The surface this binder covers is a mostly hydrophobic helical stretch, and the loop just after it, on a DUF2383 domain-containing protein from a Gammaproteobacteria bacterium. The binder is an 88-residue minibinder. All structures and binding outcomes here are computed estimates, and none has been measured.

Target sequence: MNKRIETEIKEVSNLIDINNDACEFYKKAEEKVEDQHLRSEFVGLRQLHSNVVTKLQSEIASRNVKPEDIQPSETVAGKANRYFGELMAAITPDTDARFISRLEEAEDRCLHSMEEVVKNQDISSELKTVLMNQYDELKKSHDHMRTLKKIRAA

Starting binder: MSRERRERILKLFDKLIEVYKELLKELKRKRKRSKGDGEESREIKWQIEFVKRMLEMFKEMREFLARLRDNDDDADDFTRLFRRRVRQ

Predicted starting complex, target first:
Amino acid sequence: MNKRIETEIKEVSNLIDINNDACEFYKKAEEKVEDQHLRSEFVGLRQLHSNVVTKLQSEIASRNVKPEDIQPSETVAGKANRYFGELMAAITPDTDARFISRLEEAEDRCLHSMEEVVKNQDISSELKTVLMNQYDELKKSHDHMRTLKKIRAA
Amino acid sequence: MSRERRERILKLFDKLIEVYKELLKELKRKRKRSKGDGEESREIKWQIEFVKRMLEMFKEMREFLARLRDNDDDADDFTRLFRRRVRQ
């Protein structure tokens, strides 16, 4: 019982951080992309990840969490992906294509992390259902980014 | 490539090298916590090798860019070389 709750707090806290990394990356991309339609798309996708973070915070709030468990923290992997995206955007003529490609990677990271938790961690069935619903929403987001990437590459 | 753009890219390389070194340390710690020879352990090993290759590439490309003279028209060579290396 206590072990499962500890696992849930740890895993959800990690998912909060990973989705917040995506939010921060979309925020940076919104500032730098040139295509106004693409910027609008990024705003919507940032809001999707922000909603995921808010829902996850709500799910663990009743488990006597510490502030550091619930507050987002930038991960090293997320920072690495963001700076790589900024570098690629700075050295290539198609800035927008570079951000699309790196943001798809950020989406992959979110999906893989959620899938790993659902499949491999000892968590309640209620939490599994929440994560599976979020996974389905993020999968649509990821597939949309993949489509944008293909159109840009054509 | 303008001098300002070149300096900005150099700073991004420096930051990226720093962050990737930190990422490598984090992955090595995760590997030590990983038990057995399962899929997770093989994935972490792959990630470590990928990060090592990227780090070496960033260092080499940073040095290449740093050696270019101000207002040098070698920018196309740098961009082409970097894109080729990234695709590896």
């Amino acid at each position: 019982m206590n072990k499962r709750i500890e696992t849930e707090i740890k895993e959800v806290s990690n998912l909060i951080d990973i989705n917040n990394d995506a939010c921060e990356f979309y925020k940076k991309a919104e500032e730098k992309v040139e295509d106004q339609h693409l910027r609008s798309e990024f705003v919507g996708l940032r809001q999707l990840h922000s909603n995921v973070v808010t829902k996850l915070q709500s799910e663990i709030a009743s488990r006597n969490v510490k502030p550091e468990d619930i507050q987002p923290s930038e991960t090293v992997a997320g920072k690495a992906n963001r700076y790589f995206g900024e570098l690629m955007a700075a050295i290539t003529p198609d800035t927008d294509a570079r951000f699309i490609s790196r943001l798809e990677e950020a989406e992959d990271r979110c999906l893989h992390s959620m899938e790993e938790v659902v499949k491999n961690q000892d968590i309640s069935s209620e939490l599994k259902t929440v994560l599976m619903n979020q996974y389905d929403e993020l999968k649509k987001s990821h597939d949309h980014m993949r489509t944008l990437k293909k159109i840009r590459a054509a | 490539m303008s001098r300002e753009r070149r300096e900005r890219i150099l700073k991004l390389f420096d930051k990226l090298i720093e962050v990737y070194k930190e990422l490598l340390k984090e992955l090595k710690r995760k590997r030590k916590r990983s038990k057995g020879d399962g899929e997770e352990s093989r994935e972490i090993k792959w990630q470590i090798e990928f990060v090592k290759r990227m780090l070496e590439m960033f260092k080499e490309m940073r040095e290449f860019l740093a050696r270019l003279r101000d207002n040098d028209d070698d920018a196309d060579d740098f961009t082409r070389l970097f894109r080729r290396r990234v695709r590896q």

The binder's first helix lies along the target from V76 to I91. Its second helix meets target F84, and its third reaches F84, L87, M88 and I91. Each step mutates the running best, initially this starting binder.

## Step 1: Along the first helix

Are R5->K, L12->A and K15->E favourable for binding? Together they are predicted to be neutral, and are not kept. Binder position 5 loses its hydrogen bond to the backbone of target A90, and alanine barely reaches target L87, while E15 still rests against target Y83. The contacts don't explain why these losses are tolerated.

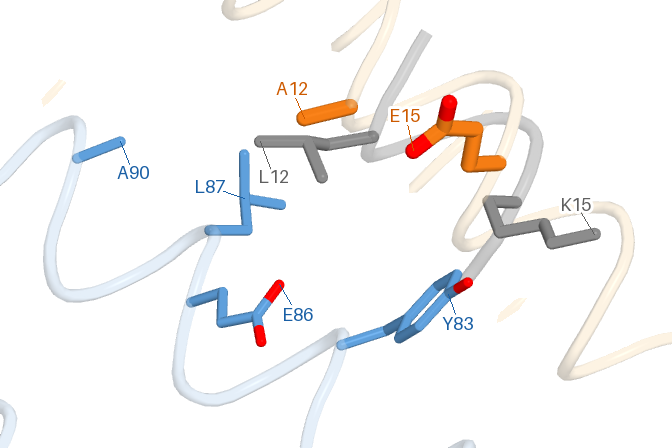
L12->A and K15->E near target Y83, E86, L87 and A90, with old side chains gray, new ones orange and target residues blue. Here and below, any dashes link polar atoms that lie close in one sampled model; the discussion ignores those that don't recur across predictions.

## Step 2: Serine at 26

Does E26->S gain or lose affinity? It loses predicted affinity. The glutamate lies against target V76, whereas the serine variant cannot be placed reliably. Serine may be too short to cover that valine.

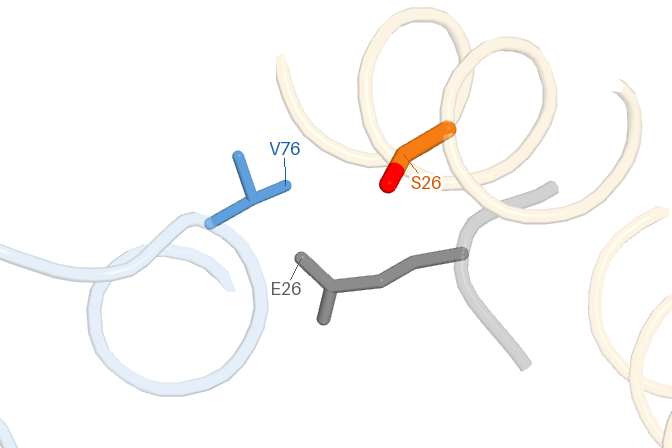
E26->S beside target V76.

## Step 3: Positions 23 and 83

Is L23->T with R83->Q affinity-enhancing, affinity-reducing or neutral? The prediction is affinity-reducing. Binder L23 covers target V76 and A77, but the smaller, more polar threonine only grazes V76. Position 83, on the third helix, makes glancing contact either way. Lost hydrophobic cover is a plausible cause, though neither mutation is tested alone.

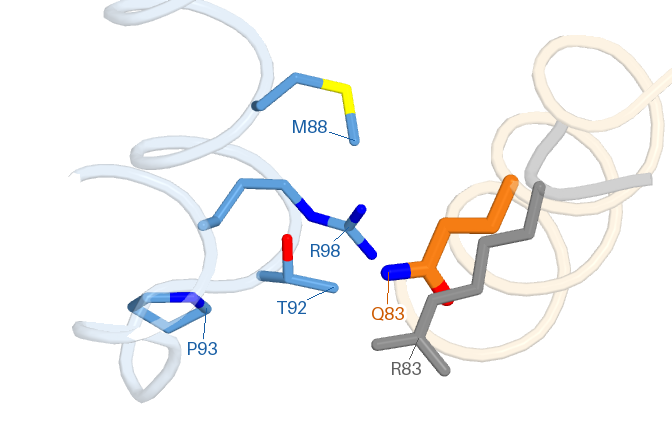
R83->Q near target M88, T92, P93 and R98.

## Step 4: Arginine at 13

Is the binder worse after F13->R? Yes, it is expected to bind worse. The phenylalanine sits against target L87, and with arginine no dependable binding arrangement emerges. A charge probably suits this greasy patch poorly.

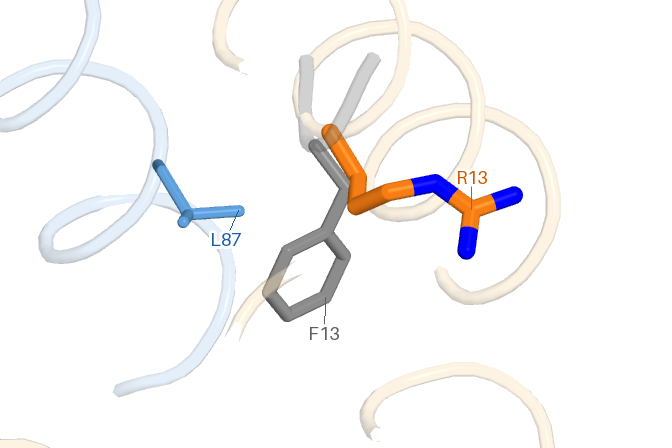
F13->R beside target L87.

## Step 5: The second and third helices

Do F64->R, T79->I and R87->S favour binding? They are computed to neither help nor harm, so the start remains the running best. Isoleucine turns a light touch on target I91 into fuller contact, without evident reward. Binder positions 64 and 87 have no consistent target partner before or after.

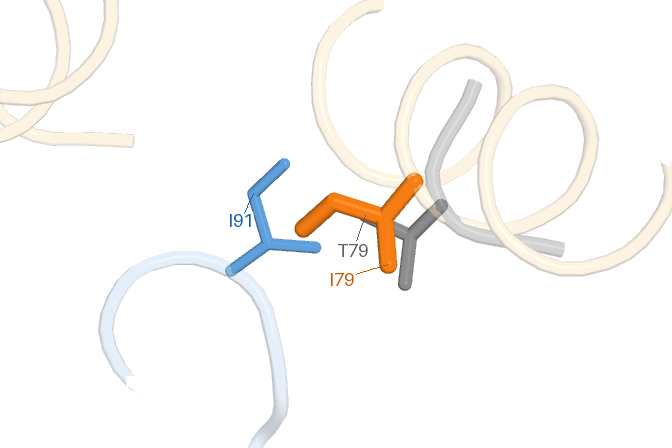
T79->I beside target I91.

## Step 6: Isoleucine at 20

Does Y20->I raise or lower affinity? Modelled affinity stays about level, and tyrosine is retained. Position 20 lets go of target A80 while binder L16 picks it up, which may compensate.

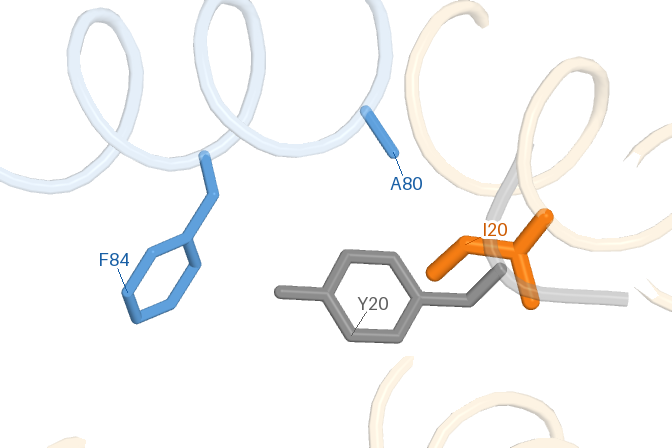
Y20->I near target A80 and F84.

## Step 7: A helix and a loop

How would you classify E22->L with D73->E? The pair is predicted to enhance affinity and joins the running best. Leucine meets target V76 as glutamate did, and binder V19 now reaches it too. Binder R8 also approaches the like charge of target K32. Since loop position 73 has no lasting target contact, a more hydrophobic setting for V76 is the likelier explanation, though the mutations are not separated.

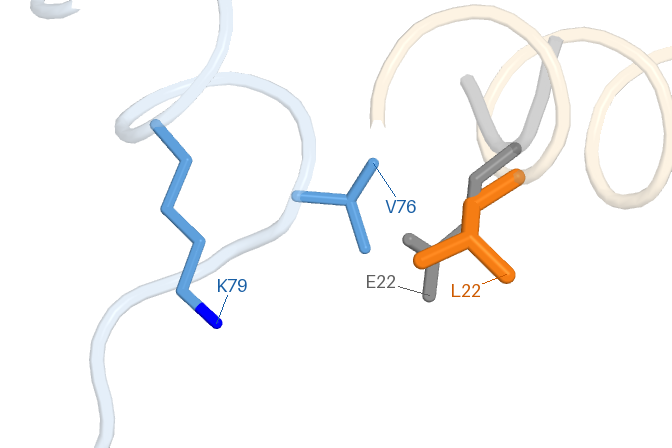
E22->L near target V76 and K79.

## Step 8: Valine at 5

Does R5->V bind worse than the running best? Yes, according to the prediction. Arginine donates hydrogen bonds to the backbone of target A90 and I91, at the helix's end, which valine's side chain cannot do. That loss may matter, as may the contacts lost by binder L22, F78 and R83, despite a new bond from R83 to target I91.

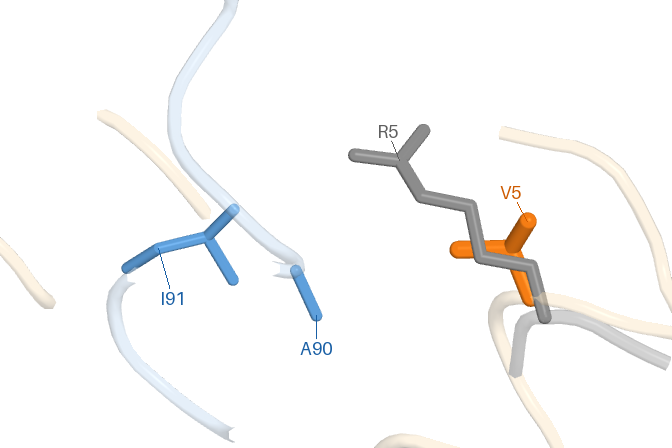
R5->V near target A90 and I91.

## Step 9: Two lysines and a leucine

Is combining R5->K, E26->K and F58->L favourable? No, it is modelled as unfavourable. Binder K5 loses arginine's bonds to the target backbone, and L58, on the second helix, gives up the aromatic contact with target F84. K26 still meets target V76. Any of the three could contribute.

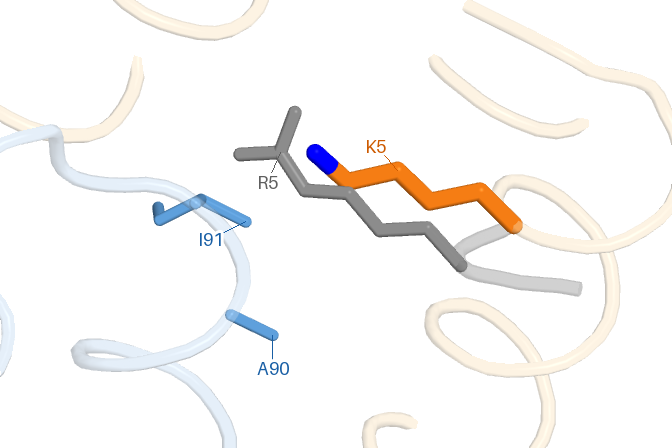
R5->K near target A90 and I91.

## Step 10: Tyrosine at 82

Is affinity gained or lost with F82->Y? The predicted loss is large. On the binder's third helix, F82 nestles among target L87, M88 and I91. One added hydroxyl leaves the complex without a trustworthy fit, suggesting that this nonpolar site resists extra bulk or a buried polar group.

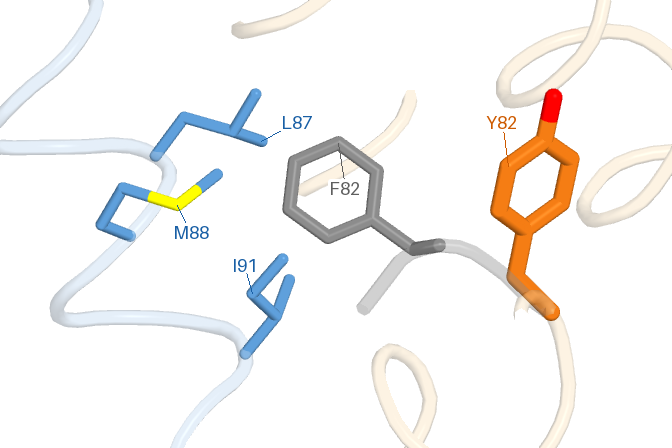
F82->Y near target L87, M88 and I91.

## Step 11: Leucine at 26

Does E26->L count as enhancing, reducing or neutral? It reduces computed affinity. Leucine still touches target V76, but binder V19, F78 and R83 lose contact with target V76, I91 and T92, respectively. More hydrophobicity beside V76 is apparently not always useful, perhaps because it shifts how the binder sits.

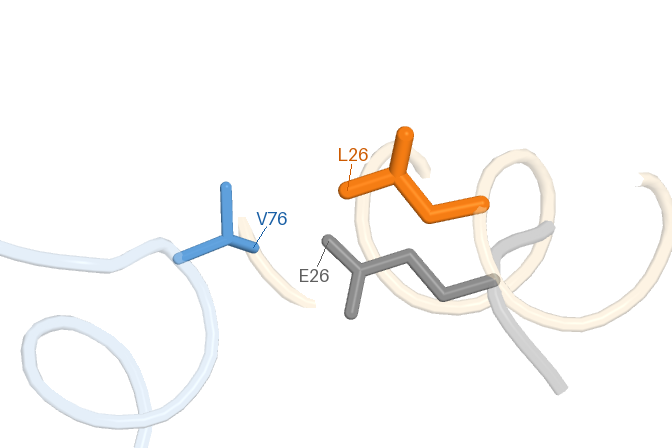
E26->L beside target V76.

## Step 12: Two aromatic mutations

Do L23->F and F82->Y make a worse binder? Yes, predicted binding is far worse. The original residues cover opposite ends of the site, L23 at target V76 and F82 around target M88, and the variant has no convincing placement. F82->Y alone does similar damage, so little can be inferred about L23->F.

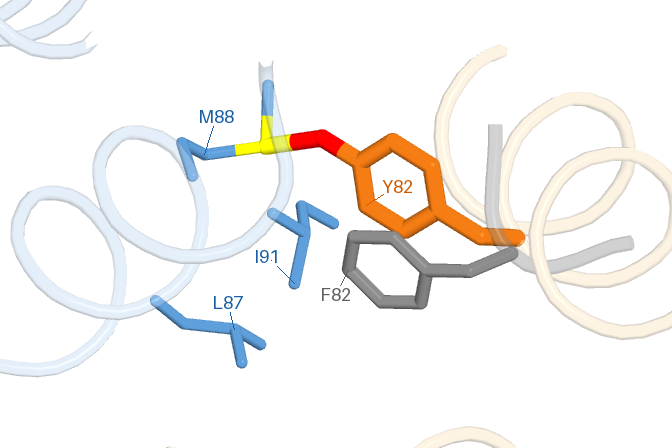
F82->Y with target L87, M88 and I91.

## Step 13: Valine at 83

Is R83->V a favourable change? Yes, it is predicted to favour binding and is carried forward. Arginine leans on T92 in the target's loop, while valine only brushes it. The contacts don't account for the gain.

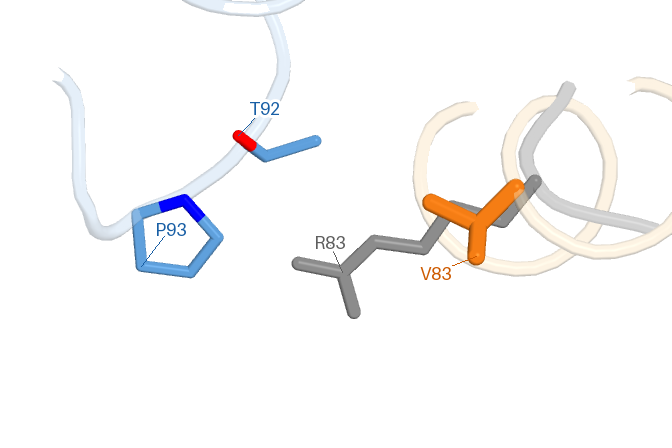
R83->V near target T92 and P93.

## Step 14: Positions 9, 16 and 26

Do I9->Y, L16->N and E26->Q gain or lose affinity? They gain modelled affinity, and all three enter the running best. Y9 keeps the contacts with target A90 and I91 and adds a hydrogen bond to the A90 backbone. N16 bonds to the backbone of target Y83 and F84 while still touching Y83 and L87, and Q26 stays on target V76.

Elsewhere, binder K15 forms a salt bridge with target E86, binder Y20 bonds to the backbone of target A80, and binder R5 loses its bonds to the target. The new polar network plausibly outweighs that loss, but no single mutation can take the credit.

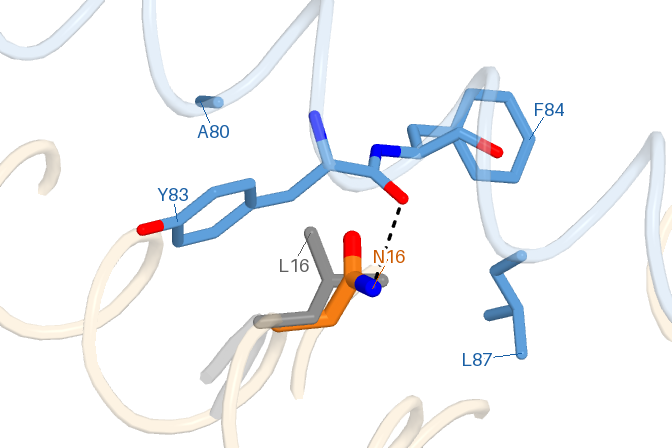
L16->N among target A80, Y83, F84 and L87.

## Step 15: Lysine at 82

Is F82->K enhancing, reducing or neutral? It is predicted to reduce affinity sharply. The ring now contacts target L87, M88, I91 and T92, and with lysine the binder's placement becomes uncertain. Burying a charge there is probably costly.

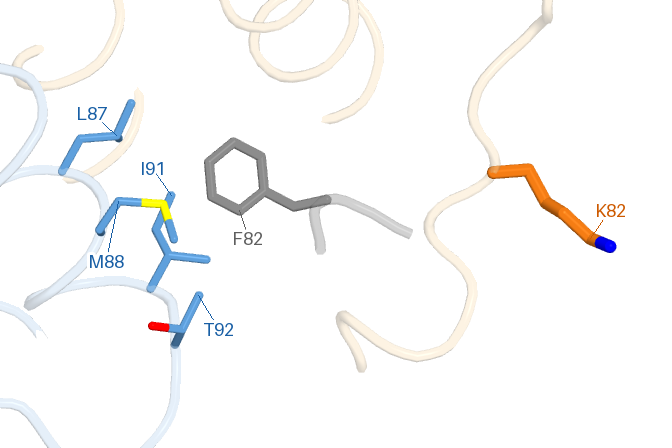
F82->K laid onto the earlier design's pose, with target L87, M88, I91 and T92.

## Step 16: Two isoleucines

Is binding worse after Y9->I and K15->I? Yes, it is computed to be much worse. Both isoleucines preserve nonpolar contacts, but position 9's hydrogen bond to target A90 and position 15's salt bridge to target E86 disappear. Binder Y20 and T79 also lose bonds to the target backbone, although R5 regains its own. This suggests the polar network matters, without showing which mutation costs more.

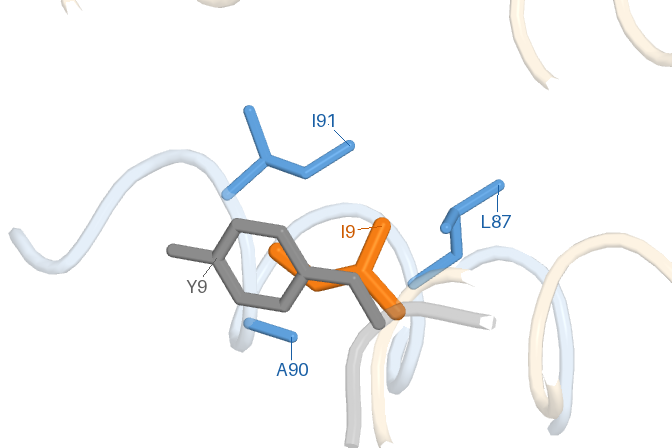
Y9->I near target L87, A90 and I91.

## Step 17: Positions 13, 26 and 82

Are F13->L, Q26->E and F82->Y favourable together? No, the predicted effect on binding is unfavourable. L13 keeps target L87 but loses I91, E26 remains on target V76, and Y82 makes no consistent target contact. Step 10 makes the tyrosine a suspect, though the other two may contribute.

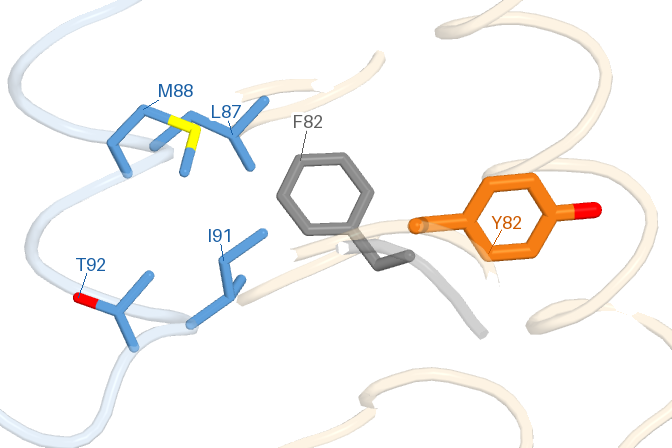
F82->Y near target L87, M88, I91 and T92.

## What this target wants

The overall best comes from step 14 and is predicted to bind far better than the start, with a confidently modelled interface. It carries I9->Y, L16->N, E22->L, E26->Q, D73->E and R83->V.

Final binder: MSRERRERYLKLFDKNIEVYKLLLKQLKRKRKRSKGDGEESREIKWQIEFVKRMLEMFKEMREFLARLRDNDEDADDFTRLFVRRVRQ

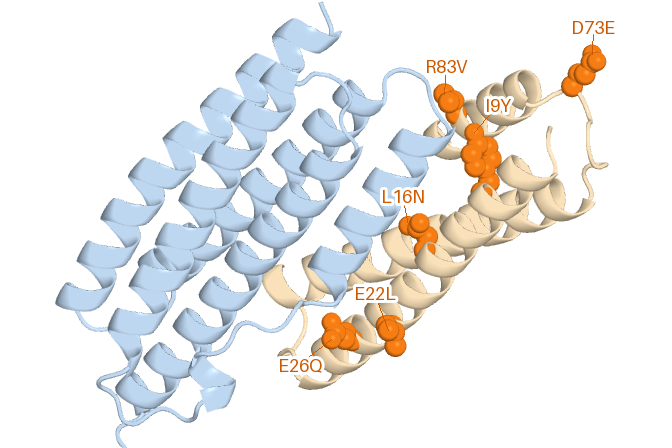
The final complex, with the target pale blue, the binder pale orange and side chains that differ from the start as orange spheres.

The predictions favour hydrophobic cover along the target helix: binder F82 and F13 around target L87 and I91, M54 and F58 on target F84, and L23 on target V76. They also favour a group of polar contacts, with binder Y9, N16 and Y20 bonding to the target backbone and K15 pairing with target E86. Near V76, the preferred design has leucine at binder position 22 and a long, polar glutamine at 26. At binder position 83, valine is preferred to arginine.

Above all, the predictions argue against tyrosine or lysine at binder position 82. They also disfavour arginine at 13, serine or leucine at 26, valine at 5 while R5 bonds to the target, and replacing both Y9 and K15 with isoleucine.